Student: The target is an acyl-CoA dehydrogenase/oxidase C-terminal domain-containing protein from Pseudomonadota.

Target sequence: MELKFLLKKISIKSRSFYKVAFNNAQSSLLGEQGSGWESHVHIMDQAAVLFAFEQVGGSQQALDMAKEYAMERYAFGRQIGSYQAIKHKLADMYVAVTLAKSNCYYGAWALSSESSELPLAAATSRVSATKAFQLCAKENIQTHGGNGFTWEYDCHLFYKRSKVLSLNLGSEASWKEKLVSAMEKTNTLN

Starting minibinder sequence: DPDEEVDKKMEELFEAIRKARKAGNKEEAQKILEKAIDLYNKSPLTPKTIKIFSLGYTRYKYFD

Predicted structure:
């Protein structure tokens, strides 16, 4: 398994494609006898990193859509992107995506290097990516406001996708608990 | 080594963020965070730099 190959599959943004690559990796890991629970936890952490990359991809797309709309739409003779409220929303989305991307790259490193840090890296990736996608999908809807059916339809697709991905592979609460636990074990919070 | 200088600076920025948050100065903490983001975006991304930024920011966002 090569991290670049898996990252490329995630950037192609195929959910079926992601599942196929993950099933192949799972089959290899399940070949070890007597380690079913440890293999399951390890596979879940690997999957969490990969799901987080999909969530970051969706987050970036929602941010790009909101930015494009803010530059094209005018209100009172100026682009809506020039108004402070819209600038704030876009800045918050940018910051959330930046953190989630960085956490995903940390996860990618832990995955490809077979690091003992994978549990921490998976939890940081999953929590931040879930929050970034939820924020970006919601704020993208709000940036479009009451604009036509076409824009609202596209925004709702991102919103629905953000909700589905937030529930896959365990609850957001369970990943937050994993994050707290992993950070305490490494003294990252001290 | 330029990579080590970036890593050292990044650690200093996140320590300064934690001090500002402890002092209750949320605006100062946010200004320093923006500097850390800018440094991260301008720097070559080694695994160590990515880890320092990722964990420092995650702590700031969700725990401090």
């Amino acid at each position: 398994m090569e991290l670049k190959f898996l990252l490329k599959k995630i950037s192609i943004k195929s959910r079926s494609f992601y599942k196929v690559a993950f099933n192949n990796a799972q089959s290899s890991l399940l070949g070890e006898q007597g380690s079913g629970w440890e293999s399951h936890v390890h596979i879940m952490d690997q999957a969490a990193v990969l799901f987080a990359f999909e969530q970051v991809g969706g987050s970036q797309q929602a941010l790009d859509m909101a930015k494009e709309y803010a530059m094209e739409r005018y209100a009172f003779g100026r682009q809506i992107g020039s108004y402070q409220a819209i600038k704030h929303k876009l800045a918050d989305m940018y910051v959330a995506v930046t953190l989630a991307k960085s956490n995903c790259y940390y996860g990618a490193w832990a995955l490809s290097s077979e690091s003992s840090e994978l549990p921490l890296a998976a939890a940081t990736s999953r929590v931040s990516a879930t929050k970034a996608f939820q924020l970006c999908a919601k704020e993208n809807i709000q940036t479009h406001g009451g604009n036509g059916f076409t824009w609202e339809y596209d925004c709702h697709l991102f919103y629905k996708r953000s909700k589905v991905l937030s529930l896959n592979l365990g609850s957001e609460a369970s990943w937050k608990e994993k994050l707290v636990s992993a950070m305490e074990k490494t003294n990252t919070l001290n | 080594d330029p990579d080590e200088e970036v890593d050292k600076k990044m650690e200093e920025l996140f320590e300064a963020i934690r001090k500002a948050r402890k002092a209750g100065n949320k605006e100062e903490a946010q200004k320093i965070l923006e500097k850390a983001i800018d440094l991260y975006n301008k720097s070559p991304l080694t695994p160590k730099t990515i880890k320092i930024f990722s964990l420092g920011y995650t702590r700031y966002k969700y725990f401090d």

Tutor: Every structure and outcome we discuss is a computed prediction, not a measurement.

Student: The first candidate changes the binder's threonine 49 to leucine, at a helix 3 position with no steady target contact. Does that reduce the predicted hold on the target?

Tutor: No, the predicted hold becomes firmer, and this becomes the current lead. Leu49 has no lasting contact either, so the contacts don't explain the gain.

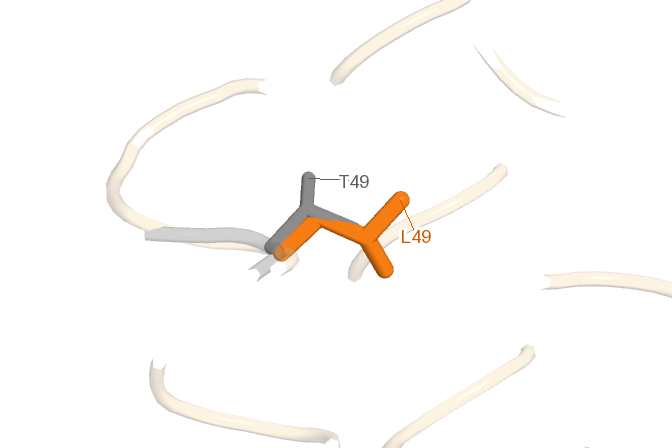
Threonine 49 to leucine, with the old side chain gray and the new one orange; target residues, otherwise blue, are too distant to appear. Each close-up shows one of several predicted models, with close polar atoms joined by dashes; some don't hold up in repeat predictions, and the text doesn't count them.

Student: The binder's Ser54, in helix 3, hydrogen-bonds to target Ser102 and Asn103 and rests against Asn103 and Tyr106. True or false: serine 54 to alanine weakens predicted binding.

Tutor: True, it is predicted to be weaker, so serine stays. The candidate cannot be placed on the target with confidence, probably because alanine lacks the hydroxyl for those hydrogen bonds.

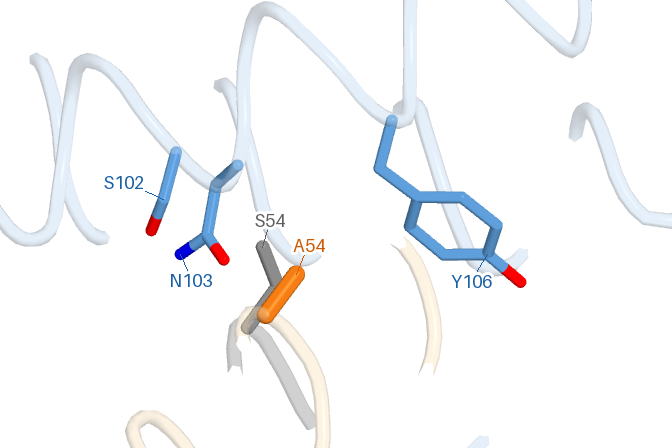
Serine 54 to alanine, beside target Ser102, Asn103 and Tyr106.

Student: In the same helix, Lys51 lies against target Tyr106 and forms a salt bridge with Glu117. Does the lysine 51 to methionine candidate retain less predicted affinity than the current lead?

Tutor: Yes, far less in the model, and no reliable pose emerges. Methionine keeps a long, greasy chain but has no charge, which suggests that the salt bridge matters.

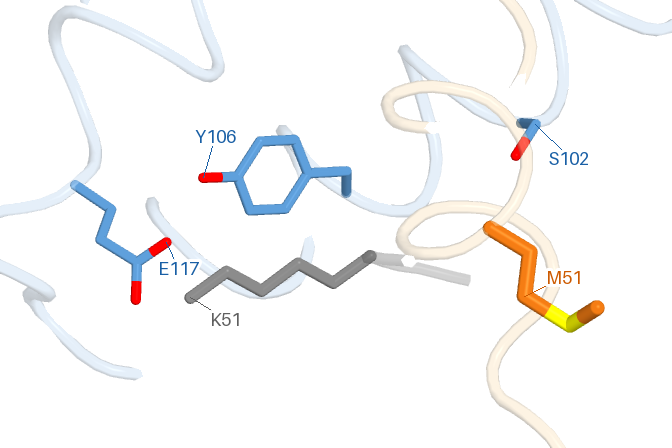
Lysine 51 to methionine, laid onto the earlier pose, with target Ser102, Tyr106 and Glu117.

Student: Further along, the binder's Tyr57 touches target Val95 and Leu99. Is tyrosine 57 to leucine bad news for modelled binding?

Tutor: No, the prediction is very good news, and the substitution is carried forward. Leu57 keeps only the Leu99 contact, while the binder's Ser54 gains packing against target Ser102. A smaller hydrophobic side chain may let the helix settle more snugly.

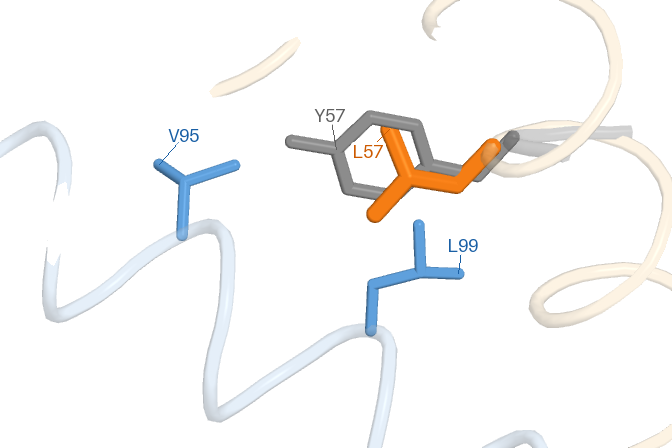
Tyrosine 57 to leucine, near target Val95 and Leu99.

Student: Its neighbour Thr58 hydrogen-bonds to target Asn103 and leans on Leu179. Does threonine 58 to serine improve computed affinity?

Tutor: No, computed affinity drops sharply. Ser58 keeps the hydrogen bond but loses Leu179, and the binder's Leu55 loses target Thr188. Threonine's methyl group may fill space that serine leaves empty.

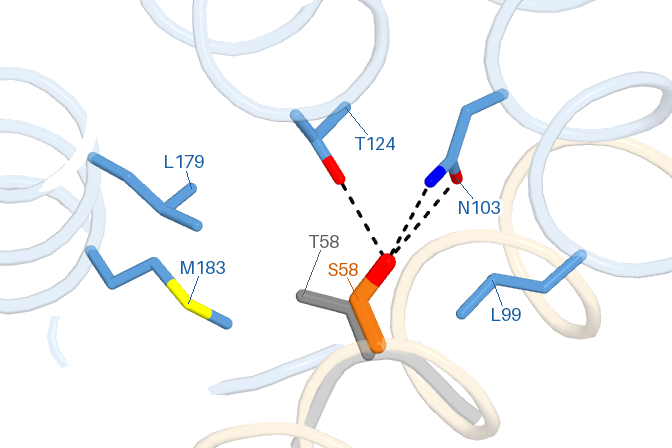
Threonine 58 to serine, with target residues including Asn103, Leu179 and Met183.

Student: In the current lead, Ser54 hydrogen-bonds to target Ser102 and sits against it and Asn103. Does serine 54 to asparagine loosen the predicted hold?

Tutor: Yes, the predicted hold is greatly reduced. Asn54 hydrogen-bonds to both residues, but the pose shifts. The binder's Thr58 gains target Thr124, while its Ile37 and Tyr40 lose target Tyr94 and Ser102, respectively. The larger side chain apparently fits only by displacing the binder.

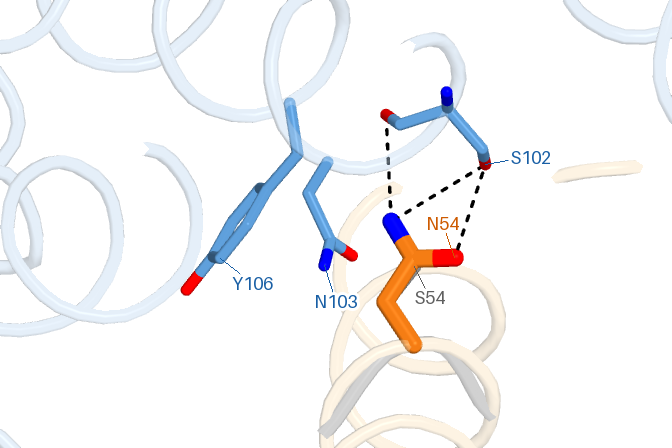
Serine 54 to asparagine, with the old binder laid onto the new pose beside target Ser102, Asn103 and Tyr106.

Student: Early in helix 3, the binder's Pro47 rests on target Trp109. True or false: proline 47 to aspartate makes a weaker binder in the model.

Tutor: True, modelled binding is much weaker, with no dependable pose. Proline's nonpolar ring probably suits the tryptophan surface better than a charged carboxylate does.

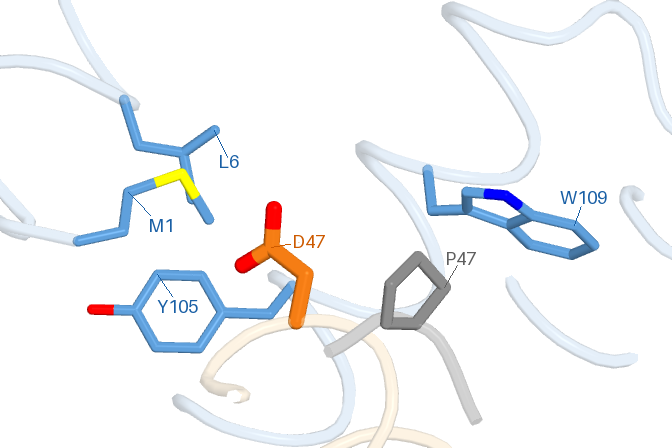
Proline 47 to aspartate, laid onto the earlier pose near target Tyr105 and Trp109.

Student: At that helix's other end, Phe63 nestles among target Leu179, Val180, Met183 and Leu189. Does phenylalanine 63 to lysine leave less expected affinity?

Tutor: Yes, far less is expected, and the binder's placement becomes uncertain. The likely cost is replacing an aromatic ring with a charge in a hydrophobic patch.

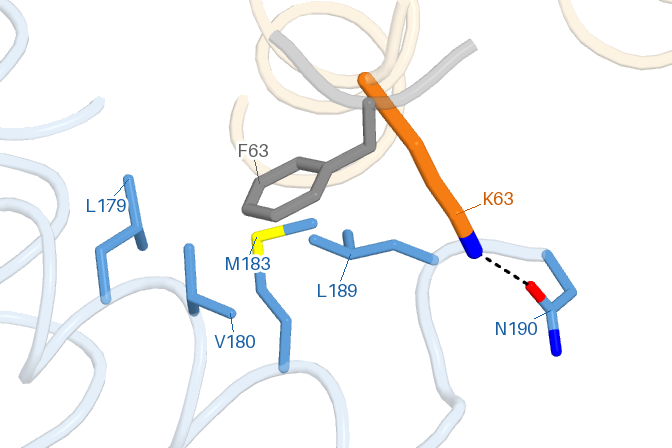
Phenylalanine 63 to lysine, among target Leu179, Val180, Met183 and Leu189.

Student: The binder's Leu57 contacts target Leu99. Is leucine 57 to glutamine bad news for predicted binding?

Tutor: Yes, the prediction is bad news, so leucine stays. Gln57 still touches Leu99 and adds hydrogen bonds to its backbone and to target Asn103, while the binder's Ile37, Phe53 and Ser54 alter their packing. Those bonds may not repay the cost of taking a polar amide out of water.

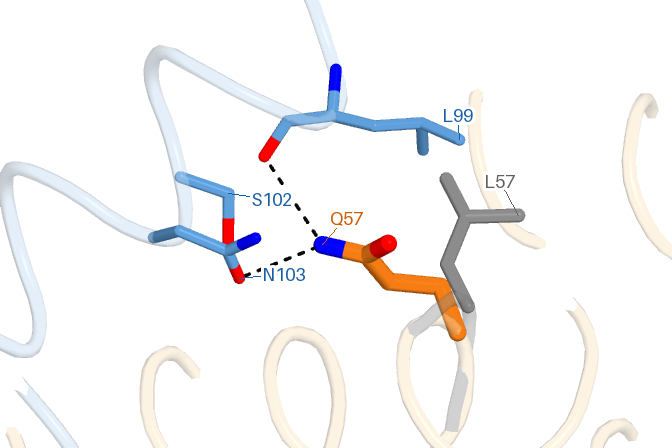
Leucine 57 to glutamine, with target Leu99, Ser102 and Asn103.

Student: In helix 2, the binder's Tyr40 touches and hydrogen-bonds to target Ser102. Does tyrosine 40 to glutamine improve modelled affinity?

Tutor: No, modelled affinity is about steady, and the current lead stands. Gln40 only grazes Ser102, and the binder's Ser54 stops packing against that residue. The tyrosine's hydrogen bond therefore seems dispensable.

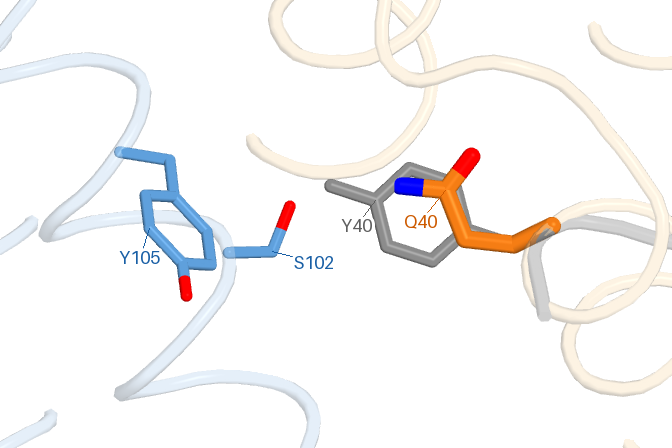
Tyrosine 40 to glutamine, near target Ser102 and Tyr105.

Student: The binder's Arg21, in helix 1, has no stable target contact. Does arginine 21 to glutamine reduce the computed hold?

Tutor: No, the computed hold is essentially unaffected, and the substitution is not kept. Gln21 also stays clear of the target. The binder's Thr58 loses target Leu179 here too, so that loss alone may not explain the result with serine 58.

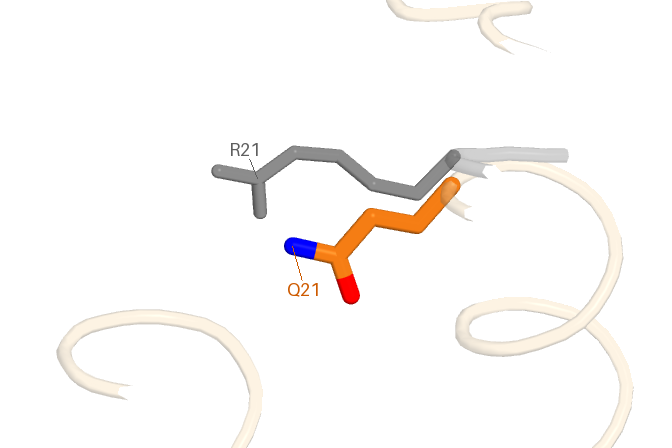
Arginine 21 to glutamine, with no target residue close enough to draw.

Student: Back in helix 3, Phe53 lies against target Thr98 and Ser102. True or false: phenylalanine 53 to tyrosine weakens predicted binding.

Tutor: True, predicted binding is far weaker, and no convincing pose is found. Tyrosine adds only a hydroxyl, so perhaps there is no room or hydrogen-bond partner at the ring's tip.

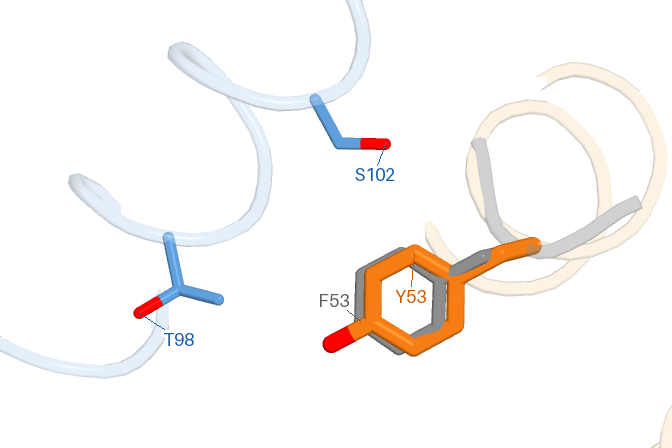
Phenylalanine 53 to tyrosine, beside target Thr98 and Ser102.

Student: Late in that helix, Lys61 touches target Leu99. Does the lysine 61 to leucine candidate retain less computed affinity than the current lead?

Tutor: No, it has more computed affinity and becomes the current lead. Leu61 merely brushes target Val95 and Leu99, so added packing hardly explains it. Removing a charge beside this hydrophobic patch may help.

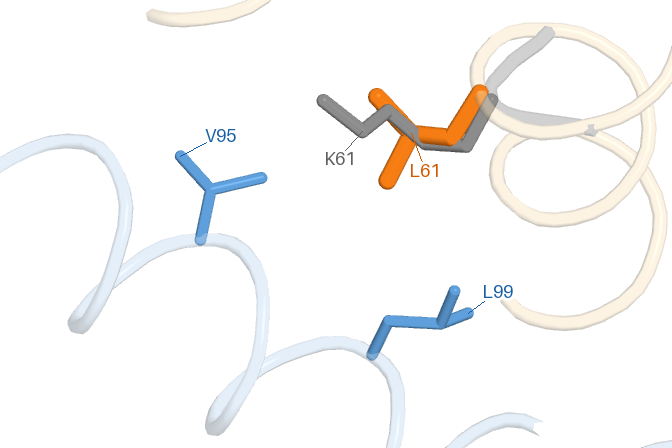
Lysine 61 to leucine, near target Val95 and Leu99.

Student: Returning to the binder's Arg21, away from the interface, is arginine 21 to lysine bad news for expected binding?

Tutor: No, the prediction is neither good nor bad, and arginine stays. Lys21 makes no steady contact either. Elsewhere, the binder's Lys51 gains target Trp109 and its Ser54 loses target Tyr106, with little apparent net effect.

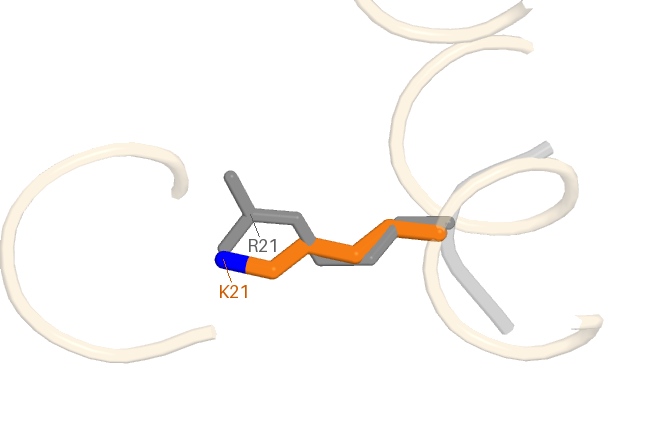
Arginine 21 to lysine, with no target residue near enough to show.

Student: The binder's Leu45 sits in a loop against target Tyr105. Does leucine 45 to lysine improve predicted affinity?

Tutor: No, predicted affinity drops. Lys45 has no lasting target contact, and the binder's Ser54 loses target Tyr106. Since the previous candidate tolerates that second loss, the missing hydrophobic contact with Tyr105 is the likelier cause.

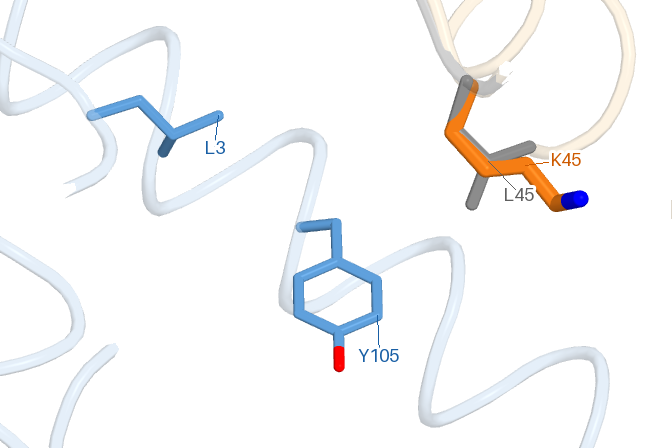
Leucine 45 to lysine, near target Leu3 and Tyr105.

Student: In helix 2, the binder's Lys31 has no consistent partner on the target. Does lysine 31 to arginine reduce the modelled hold?

Tutor: No, the modelled hold barely changes, and lysine stays. Arg31 finds no partner either, as seems reasonable for a like-charged swap outside the interface.

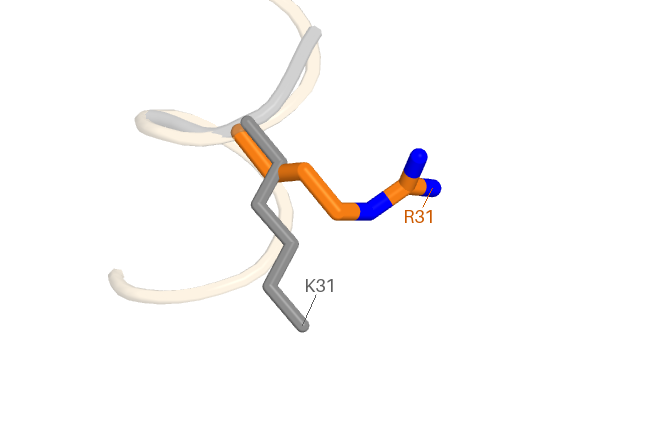
Lysine 31 to arginine, with the target too distant to draw.

Student: The current lead's Ser54 hydrogen-bonds to target Ser102 and Asn103 and touches Tyr106. True or false: serine 54 to glutamate weakens computed binding.

Tutor: True, computed binding becomes much weaker, without a trustworthy pose. Glutamate is probably too long for this spot, and its charge would be costly to bury.

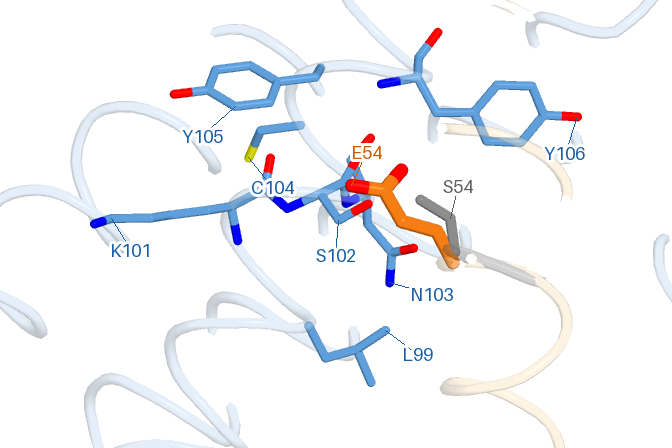
Serine 54 to glutamate, laid onto the earlier pose, with target residues including Ser102, Asn103 and Tyr106.

Student: Starting from those same contacts, does the binder's serine 54 to tryptophan substitution leave less predicted affinity?

Tutor: Yes, far less is predicted. The pose shifts, with Trp54 touching target Leu7, Ile10, Thr98, Leu99 and Ser102 and hydrogen-bonding to Tyr18. The binder's Ile37 and Tyr40 leave target Tyr94 and Ser102 for the area around Ile10. The bulky ring seems to force a poorer arrangement despite its new contacts.

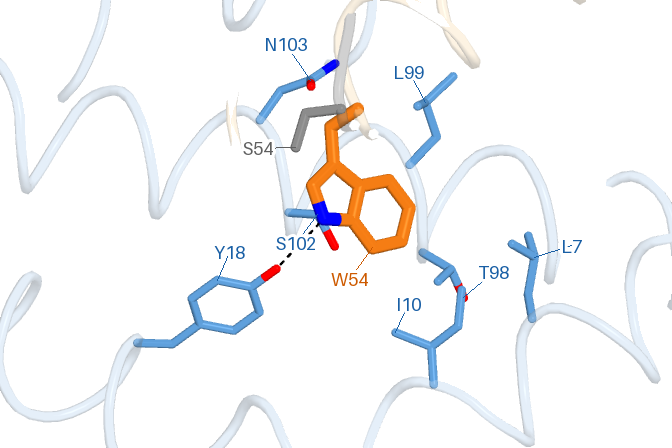
Serine 54 to tryptophan, with the old binder laid onto the new pose near target Leu7, Ile10, Tyr18 and Ser102.

Student: Which design is best overall?

Tutor: The one combining threonine 49 to leucine, tyrosine 57 to leucine and lysine 61 to leucine. It is predicted to bind far better than the starting design, with a confidently modelled interface.

Final sequence: DPDEEVDKKMEELFEAIRKARKAGNKEEAQKILEKAIDLYNKSPLTPKLIKIFSLGLTRYLYFD

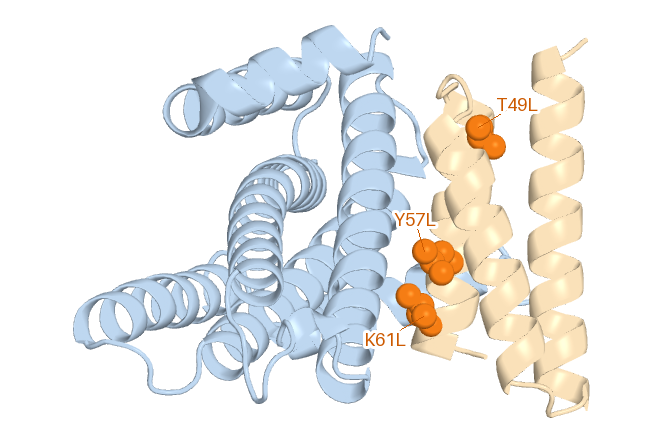
The whole final complex, with the target pale blue, the binder pale orange and the side chains that differ from the start as orange spheres.

Student: What does this target want from a binder?

Tutor: The predictions favor a largely hydrophobic helix 3 with a small polar centre. There, the binder's Ser54 hydrogen-bonds to target Ser102 and Asn103, and its Thr58 to Asn103. Around them, the binder needs nonpolar side chains: Leu45 against target Tyr105, Pro47 against target Trp109, Phe53 against target Thr98 and Ser102, and Phe63 in the target's patch around Leu179 and Met183. A positive charge at binder position 51 appears to suit target Glu117.

Leucine is favored at binder positions 57 and 61, near target Leu99, and for unclear reasons at 49. Positions 21, 31 and 40 tolerate the substitutions tried. The predictions argue against removing the hydroxyl or adding bulk at 54, trimming Thr58, neutralizing Lys51, and putting polar or charged groups on the nonpolar contacts, even when they bring extra hydrogen bonds.